Client: How does a binder grip a site where oily side chains lie among positively charged ones? The target is large ribosomal subunit protein mL53 from Leptosphaeriaceae, and the binder is a nanobody.

Target sequence: MITRFLTDVRVTFNPFSPRSKPARLFLSLIPPNARLDGMLIDSKMLPRSSKEPASLTVKFKDGKEMHMDLDKMRITDVMAEVDRHSRQLARKEELSGN

Starting nanobody: QVQLVETGGGLVQAGGSLRLSCVASGGMSRIVIIGWFRQAPGKERDFVAGISIPNGILYYQDSVKGRFTISRDNAKNTVYLQMNSLKPEDTAVYYCKALAYSRDDDDYEYDVWGRGTLVTVSS

In silico complex, binder last:
Amino acid sequence: MITRFLTDVRVTFNPFSPRSKPARLFLSLIPPNARLDGMLIDSKMLPRSSKEPASLTVKFKDGKEMHMDLDKMRITDVMAEVDRHSRQLARKEELSGN
Amino acid sequence: QVQLVETGGGLVQAGGSLRLSCVASGGMSRIVIIGWFRQAPGKERDFVAGISIPNGILYYQDSVKGRFTISRDNAKNTVYLQMNSLKPEDTAVYYCKALAYSRDDDDYEYDVWGRGTLVTVSS
């Protein structure tokens, strides 16, 4: 997963639930130095009784936000959505000489 | 398999501090997340704090944020809960809980609980 264009990551899920695997896998794909490099990571725990779906919101360096319902997505679907926009930004950066 | 043992509970006056320890026998390498729950008399077990082992992300219940700090010592296979500015409402049995993999090549995840340690905060 391409993470260098992400500025903000917000995940809301129950991290102690075996059923929250897509959210846990997404967080595991974030490089360990991401916070030191300025990425804002906000991971909120859903209470056990909550009926709210697990969710992911990401913000890119160009200001685009994506909101994803993790109860309806596999981790591969999440990676595909993030990488689609990251590749657009990578191509734009390459063409501008950055 | 992972087994959890809590220590550090006791009696403390309001405003005081206490440090809980949870030792993970079997090591931390298969632990996905580990943390603390508490159960006050007549109430359900409630989440307190947790730490994701692979990425170090911390979780706190709103009522303890700013007063409690979760940390780990990988060399000792231990997770700590530093509890500051304790209130009588913090009186509970504190349980260590982990979500772990049963094997390195197995996607099967299981819960493990410690036996608990009593924290009493007197007014």
């Amino acid at each position: 997963m391409i993470t260098r264009f992400l500025t903000d990551v917000r995940v809301t899920f129950n991290p102690f639930s075996p059923r929250s695997k897509p959210a846990r896998l997404f967080l595991s794909l974030i490089p360990p130095n991401a916070r030191l490099d300025g990425m804002l990571i906000d991971s909120k725990m859903l209470p056990r009784s909550s009926k709210e779906p697990a969710s992911l919101t990401v913000k890119f360096k160009d200001g685009k936000e994506m909101h994803m319902d993790l109860d309806k997505m596999r981790i591969t679907d999440v990676m595909a959505e993030v990488d689609r926009h990251s590749r657009q930004l990578a191509r734009k950066e390459e063409l501008s000489g950055n | 398999q992972v087994q959890l043992v809590e220590t550090g509970g006791g009696l403390v006056q309001a405003g005081g501090s206490l440090r809980l320890s949870c030792v993970a026998s079997g090591g931390m390498s298969r632990i996905v997340i580990i943390g603390w729950f508490r159960q006050a008399p007549g109430k359900e077990r409630d989440f307190v704090a947790g730490i994701s082992i692979p990425n170090g992300i911390l979780y706190y219940q709103d009522s303890v944020k700013g007063r409690f700090t979760i940390s780990r010592d990988n060399a000792k296979n231990t997770v700590y809960l530093q509890m500051n500015s304790l209130k009588p409402e913090d009186t509970a049995v504190y349980y260590c809980k982990a979500l772990a993999y049963s094997r390195d090549d197995d996607d099967y995840e299981y819960d493990v609980w410690g036996r608990g340690t009593l924290v009493t905060v007197s007014s």

Consultant: It has to cover nonpolar surface without burying charges that have no partner. All the structures and outcomes here come from computational prediction, not measurement. Numbering runs sequentially along each chain, with no antibody scheme, and each variant is compared with the parent sequence, the best design up to that point.

Client: In CDR2, N55 hydrogen-bonds to the backbone of target L27. Is the N55->K variant a better binder?

Consultant: No, it is predicted to be poorer, and no reliable pose emerges. Lysine probably brings an unwelcome charge to a nonpolar patch.

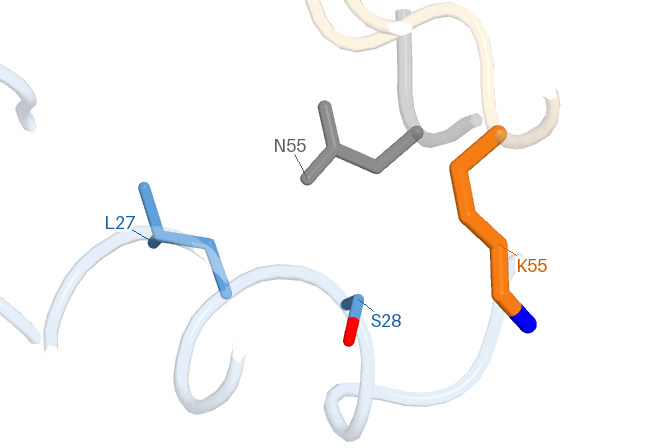
N55->K near target L27 and S28, with the old side chain gray, the new one orange and target residues blue. In every panel, a dashed line is a polar contact in that particular model; the text follows the consensus of the predictions, so the two can differ.

Client: K97 in CDR3 rests against target F16. Would K97->P make binding worse or better?

Consultant: Worse, by prediction, with an uncertain binding mode. Proline lacks lysine's reach and may distort the base of the loop.

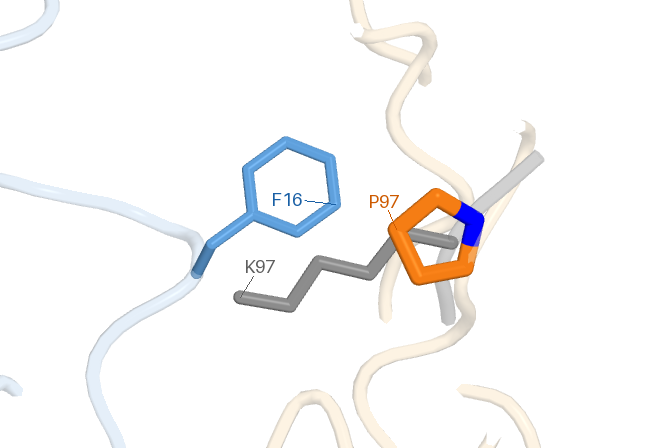
K97->P overlaid on the parent pose, with target F16.

Client: E109 in CDR3 forms a salt bridge with target R24. With E109->D, would the binder hold on more firmly?

Consultant: Less firmly, the prediction says, and the complex is poorly defined. Aspartate keeps the charge but is one carbon shorter, so reach may matter.

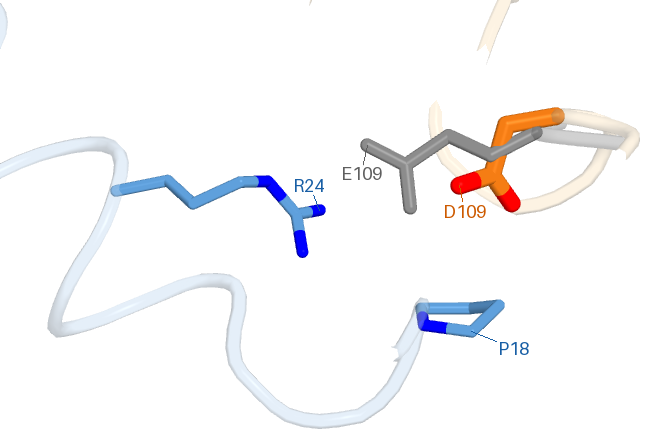
E109->D overlaid on the parent pose, with target P18 and R24.

Client: Does K97->Y, at the position touching target F16, compromise recognition?

Consultant: Yes, predicted recognition suffers, and the variant has no convincing placement. Since proline also fares poorly, this spot may need a long, flexible chain or its charge.

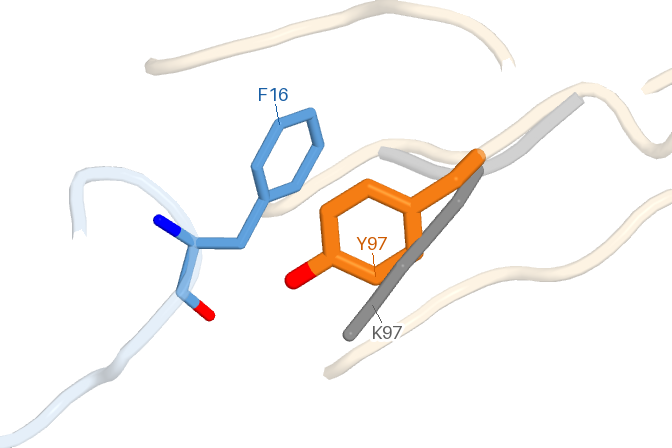
K97->Y overlaid on the parent pose, with target F16.

Client: D107 in CDR3 makes a salt bridge with target K21. Does D107->M give a better binder?

Consultant: No, a poorer one is expected, with no dependable pose. Methionine cannot pair with the lysine's charge, which may contribute.

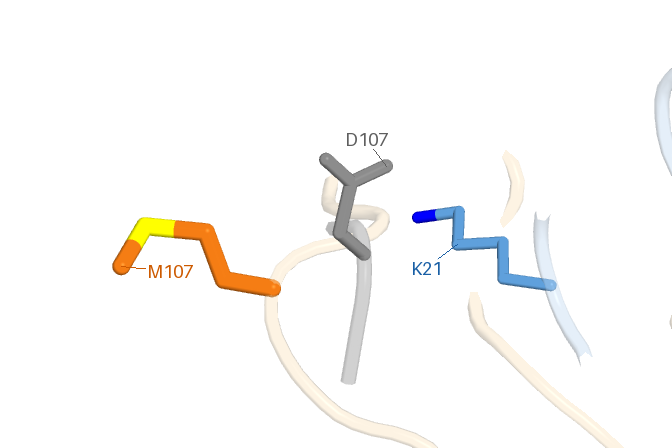
D107->M overlaid on the parent pose, with target K21.

Client: Would N55->L, replacing the hydrogen bond to target L27, make things worse or better?

Consultant: Better, as modelled, and it joins the parent sequence. Leucine packs against target L27 and I30. Together with the lysine result, this suggests that the patch values nonpolar contact above the original hydrogen bond.

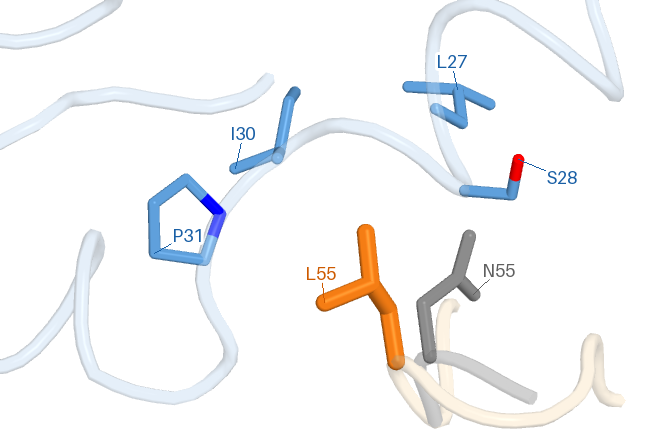
N55->L among target L27, S28, I30 and P31.

Client: R30 in CDR1 has no lasting contact with the target. Would R30->I give a firmer hold?

Consultant: Yes, a far firmer one is predicted, so it is carried forward. Isoleucine makes no steady contact either, but binder V32 and P54 now meet target S28, and binder L55 reaches target I41. The effect looks indirect, perhaps through loop shape or the removal of a positive charge near a basic target.

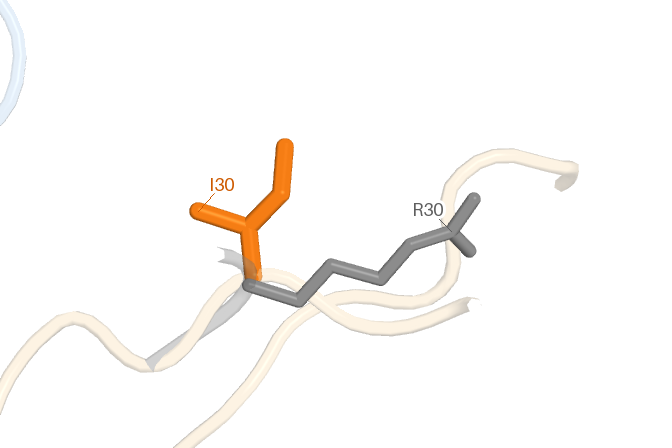
R30->I with the old binder overlaid on the new pose, and no target residue close enough to draw.

Client: E109 now touches target K21 as well as pairing with R24. Does E109->Y compromise recognition?

Consultant: Yes, severely in the prediction, which finds no trustworthy pose. Tyrosine probably puts bulk between two basic side chains while removing the charge that complements them.

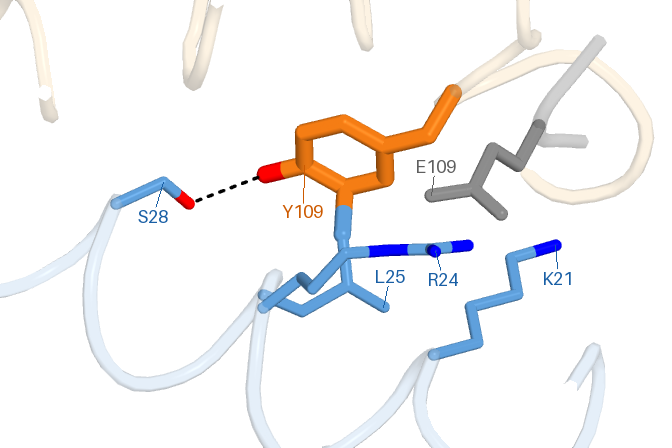
E109->Y near target K21, R24, L25 and S28.

Client: D106 in CDR3 makes no consistent target contact. Is the D106->Y variant a better binder?

Consultant: Yes, it is predicted to be better and becomes the parent sequence. The ring lies against target L29 and I75, and binder E109 gains packing with target R24. Binder R45 loses a backbone hydrogen bond to target R48, and binder Y101 leaves target K21. The added nonpolar contact presumably outweighs those losses.

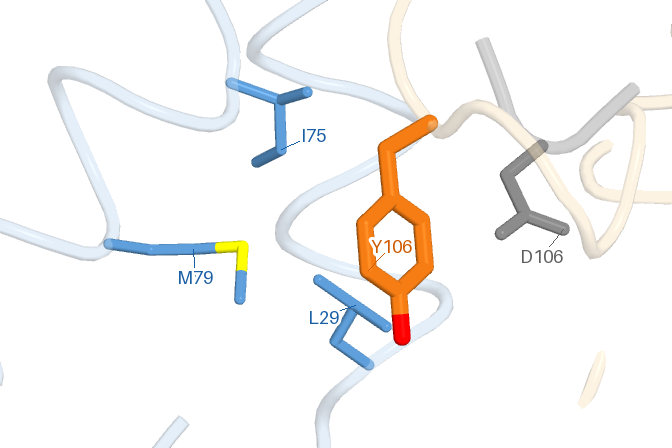
D106->Y with target L29, I75 and M79.

Client: In this parent, E109 lies against both target K21 and R24 and keeps its salt bridge. Would E109->D be worse or better here?

Consultant: Much worse, computationally. The salt bridge and the K21 contact survive, but the packing against R24 goes. Charge alone seems insufficient, and glutamate's extra carbon probably lets it fit along the arginine.

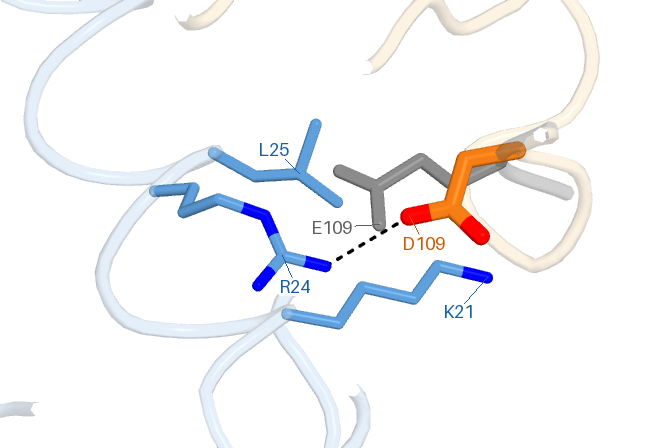
E109->D with target K21, R24 and L25.

Client: I33 in CDR1 sits against target P15 and F16. Would I33->V hold the target more firmly?

Consultant: No, the expected hold is far weaker. Valine keeps F16 but loses P15. The salt bridge from binder D46 to target R48 also disappears, as does the packing of binder Y106 on target L29 and binder E109 on target R24. One missing carbon may be enough to shift the whole binder.

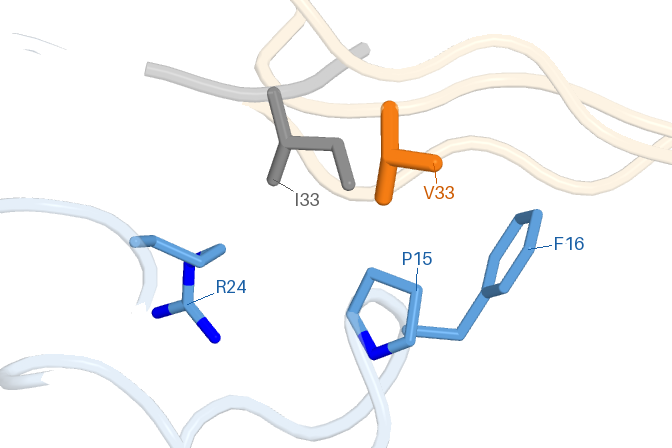
I33->V with target P15, F16 and R24.

Client: Does I33->F, at that same contact with target P15 and F16, compromise recognition?

Consultant: Yes, predicted recognition drops sharply. The ring meets target F13, R24 and M45 instead. Binder V32 moves from target R24 to L25, binder Y59 loses target P15, and the D46 salt bridge breaks. Binder R45 and K97 gain hydrogen bonds involving backbone, apparently without compensating. With smaller and larger residues both losing, isoleucine seems to match the space.

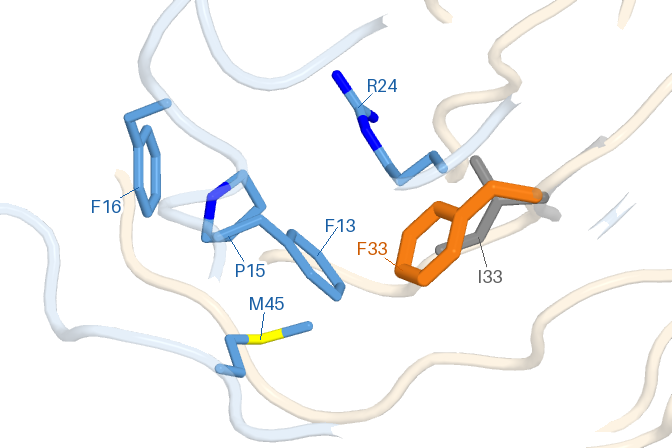
I33->F with target F13, P15, F16, R24 and M45.

Client: Y106 covers target L29 and I75. Does Y106->H make a better binder?

Consultant: No, a much poorer one by prediction. Histidine keeps no stable contact, binder V32 and P54 leave target S28, and binder D46 loses target R48. A smaller, more polar ring likely anchors poorly on this oily patch.

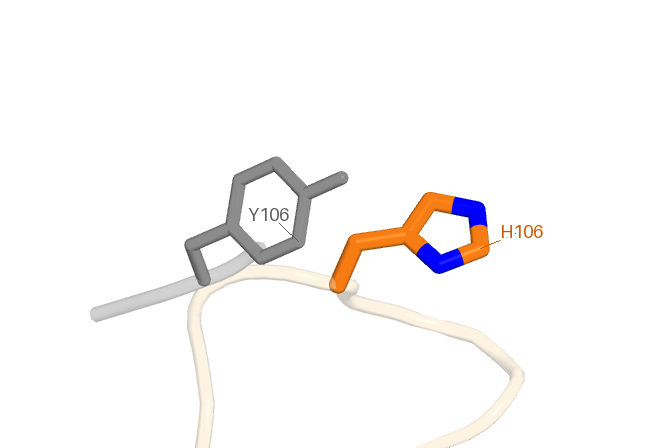
Y106->H with the old binder overlaid on the new pose, and no target residue close enough to draw.

Client: Would Y106->T, facing the same target L29 and I75, be worse or better?

Consultant: Far worse in the model, which cannot place it with confidence. Like aspartate and histidine, threonine probably offers too little nonpolar surface to span the patch.

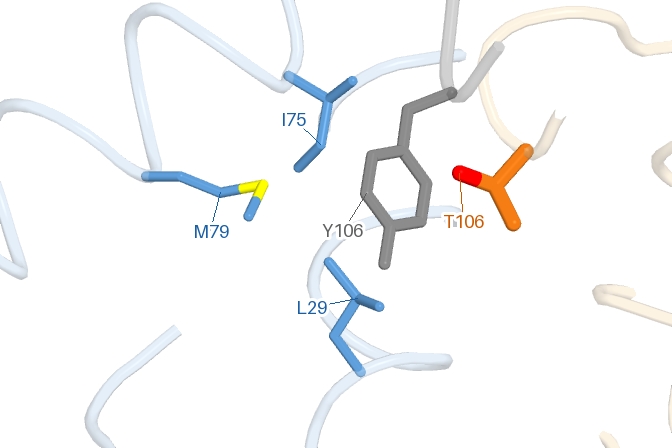
Y106->T overlaid on the parent pose, with target L29, I75 and M79.

Client: G35 in CDR1 only grazes target F16. Would G35->S tighten the hold?

Consultant: No, the predicted hold is much looser and the pose unreliable. Glycine may leave room for the phenylalanine ring that even serine would crowd.

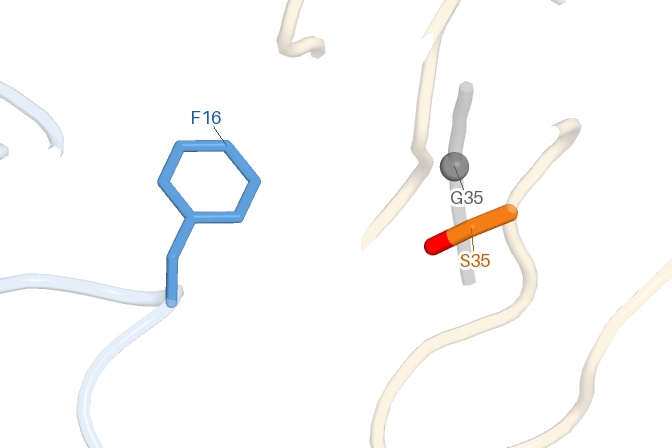
G35->S beside target F16.

Client: D107 now contacts target K21 through a backbone hydrogen bond. Does D107->L compromise recognition?

Consultant: Yes, heavily, as computed, and no clear binding mode remains. A backbone bond does not explain that. The acid may shape the loop or complement nearby target K21 and R74, and leucine, like methionine, is uncharged.

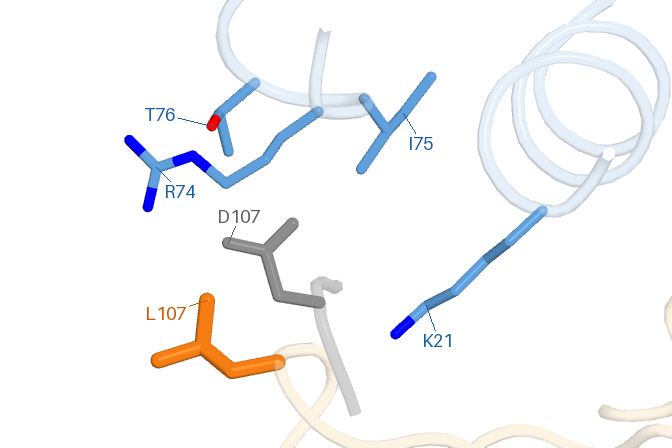
D107->L overlaid on the parent pose, with target K21, R74, I75 and T76.

Client: Y108 in CDR3 just brushes target K21. Is the Y108->Q variant a better binder?

Consultant: No, the two are predicted to be on par, so tyrosine stays. Glutamine makes the same glancing contact, suggesting that this side chain contributes little.

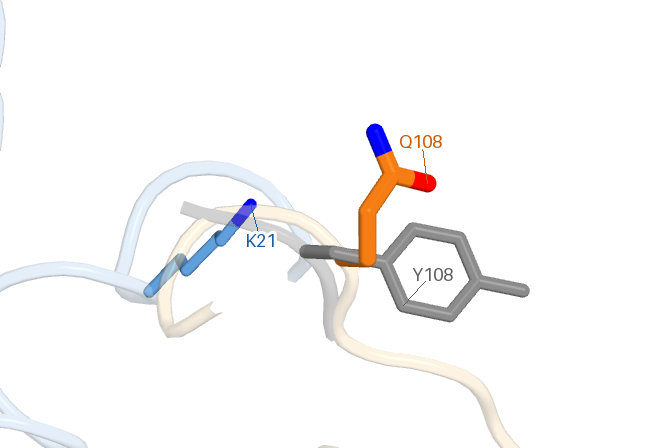
Y108->Q near target K21.

Client: Would D107->S, where the backbone hydrogen bond to target K21 sits, make binding worse or better?

Consultant: Much worse, by prediction, without a credible pose. Being small and polar is apparently not enough. All three replacements remove the negative charge, which points to the carboxylate, though the contacts leave its role unsettled.

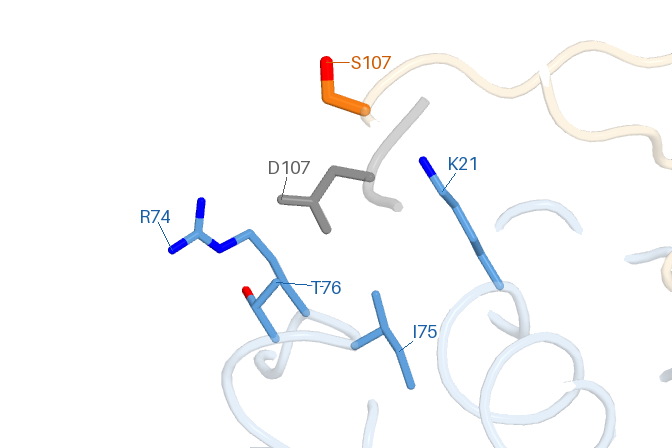
D107->S overlaid on the parent pose, with target K21, R74, I75 and T76.

Client: Y59 in CDR2 nestles against target F13, P15, S43 and M45 and hydrogen-bonds to S43. Would Y59->R hold on more firmly?

Consultant: No, far less firmly in the prediction, and the placement becomes doubtful. Arginine likely puts a charge in a mostly nonpolar hollow and cannot fill it as the ring does.

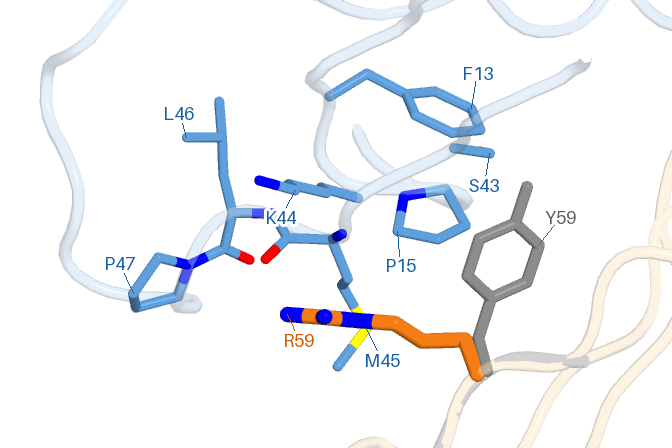
Y59->R overlaid on the parent pose, with target residues including F13, P15, S43 and M45.

Client: Which design comes out best overall?

Consultant: The one carrying R30->I + N55->L + D106->Y. It is predicted to bind far better than the starting nanobody, with a confidently modelled interface.

Its sequence is: QVQLVETGGGLVQAGGSLRLSCVASGGMSIIVIIGWFRQAPGKERDFVAGISIPLGILYYQDSVKGRFTISRDNAKNTVYLQMNSLKPEDTAVYYCKALAYSRDDYDYEYDVWGRGTLVTVSS

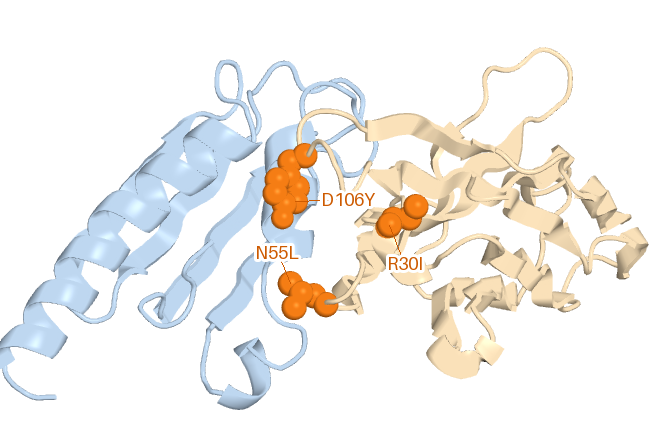
The whole final complex, with the target pale blue, the binder pale orange and the side chains changed from the start as orange spheres.

Client: What does this target want from a binder?

Consultant: The predictions favor closely fitted nonpolar contacts. Around target F13, P15, F16 and M45, that means isoleucine at binder position 33, glycine at 35, tyrosine at 59 and lysine at 97, supported by framework F37 and F47, which no variant tests. They favor leucine at binder 55 for target L27, I30 and I41, and tyrosine's broad ring at binder 106 for target L29 and I75. Isoleucine is preferred to arginine at binder 30, apparently for indirect reasons.

The basic part of the site is predicted to want acids: glutamate specifically at binder 109, against target K21 and R24, and aspartate at binder 107. Framework E44 and D46 also pair with target R48, while binder 108 tolerates glutamine. The predictions argue against positive charge at binder 55 or 59, resizing 33, adding a side chain at 35, proline or tyrosine at 97, a smaller polar residue at 106, shortening 109, and removing the charge at 107 or 109.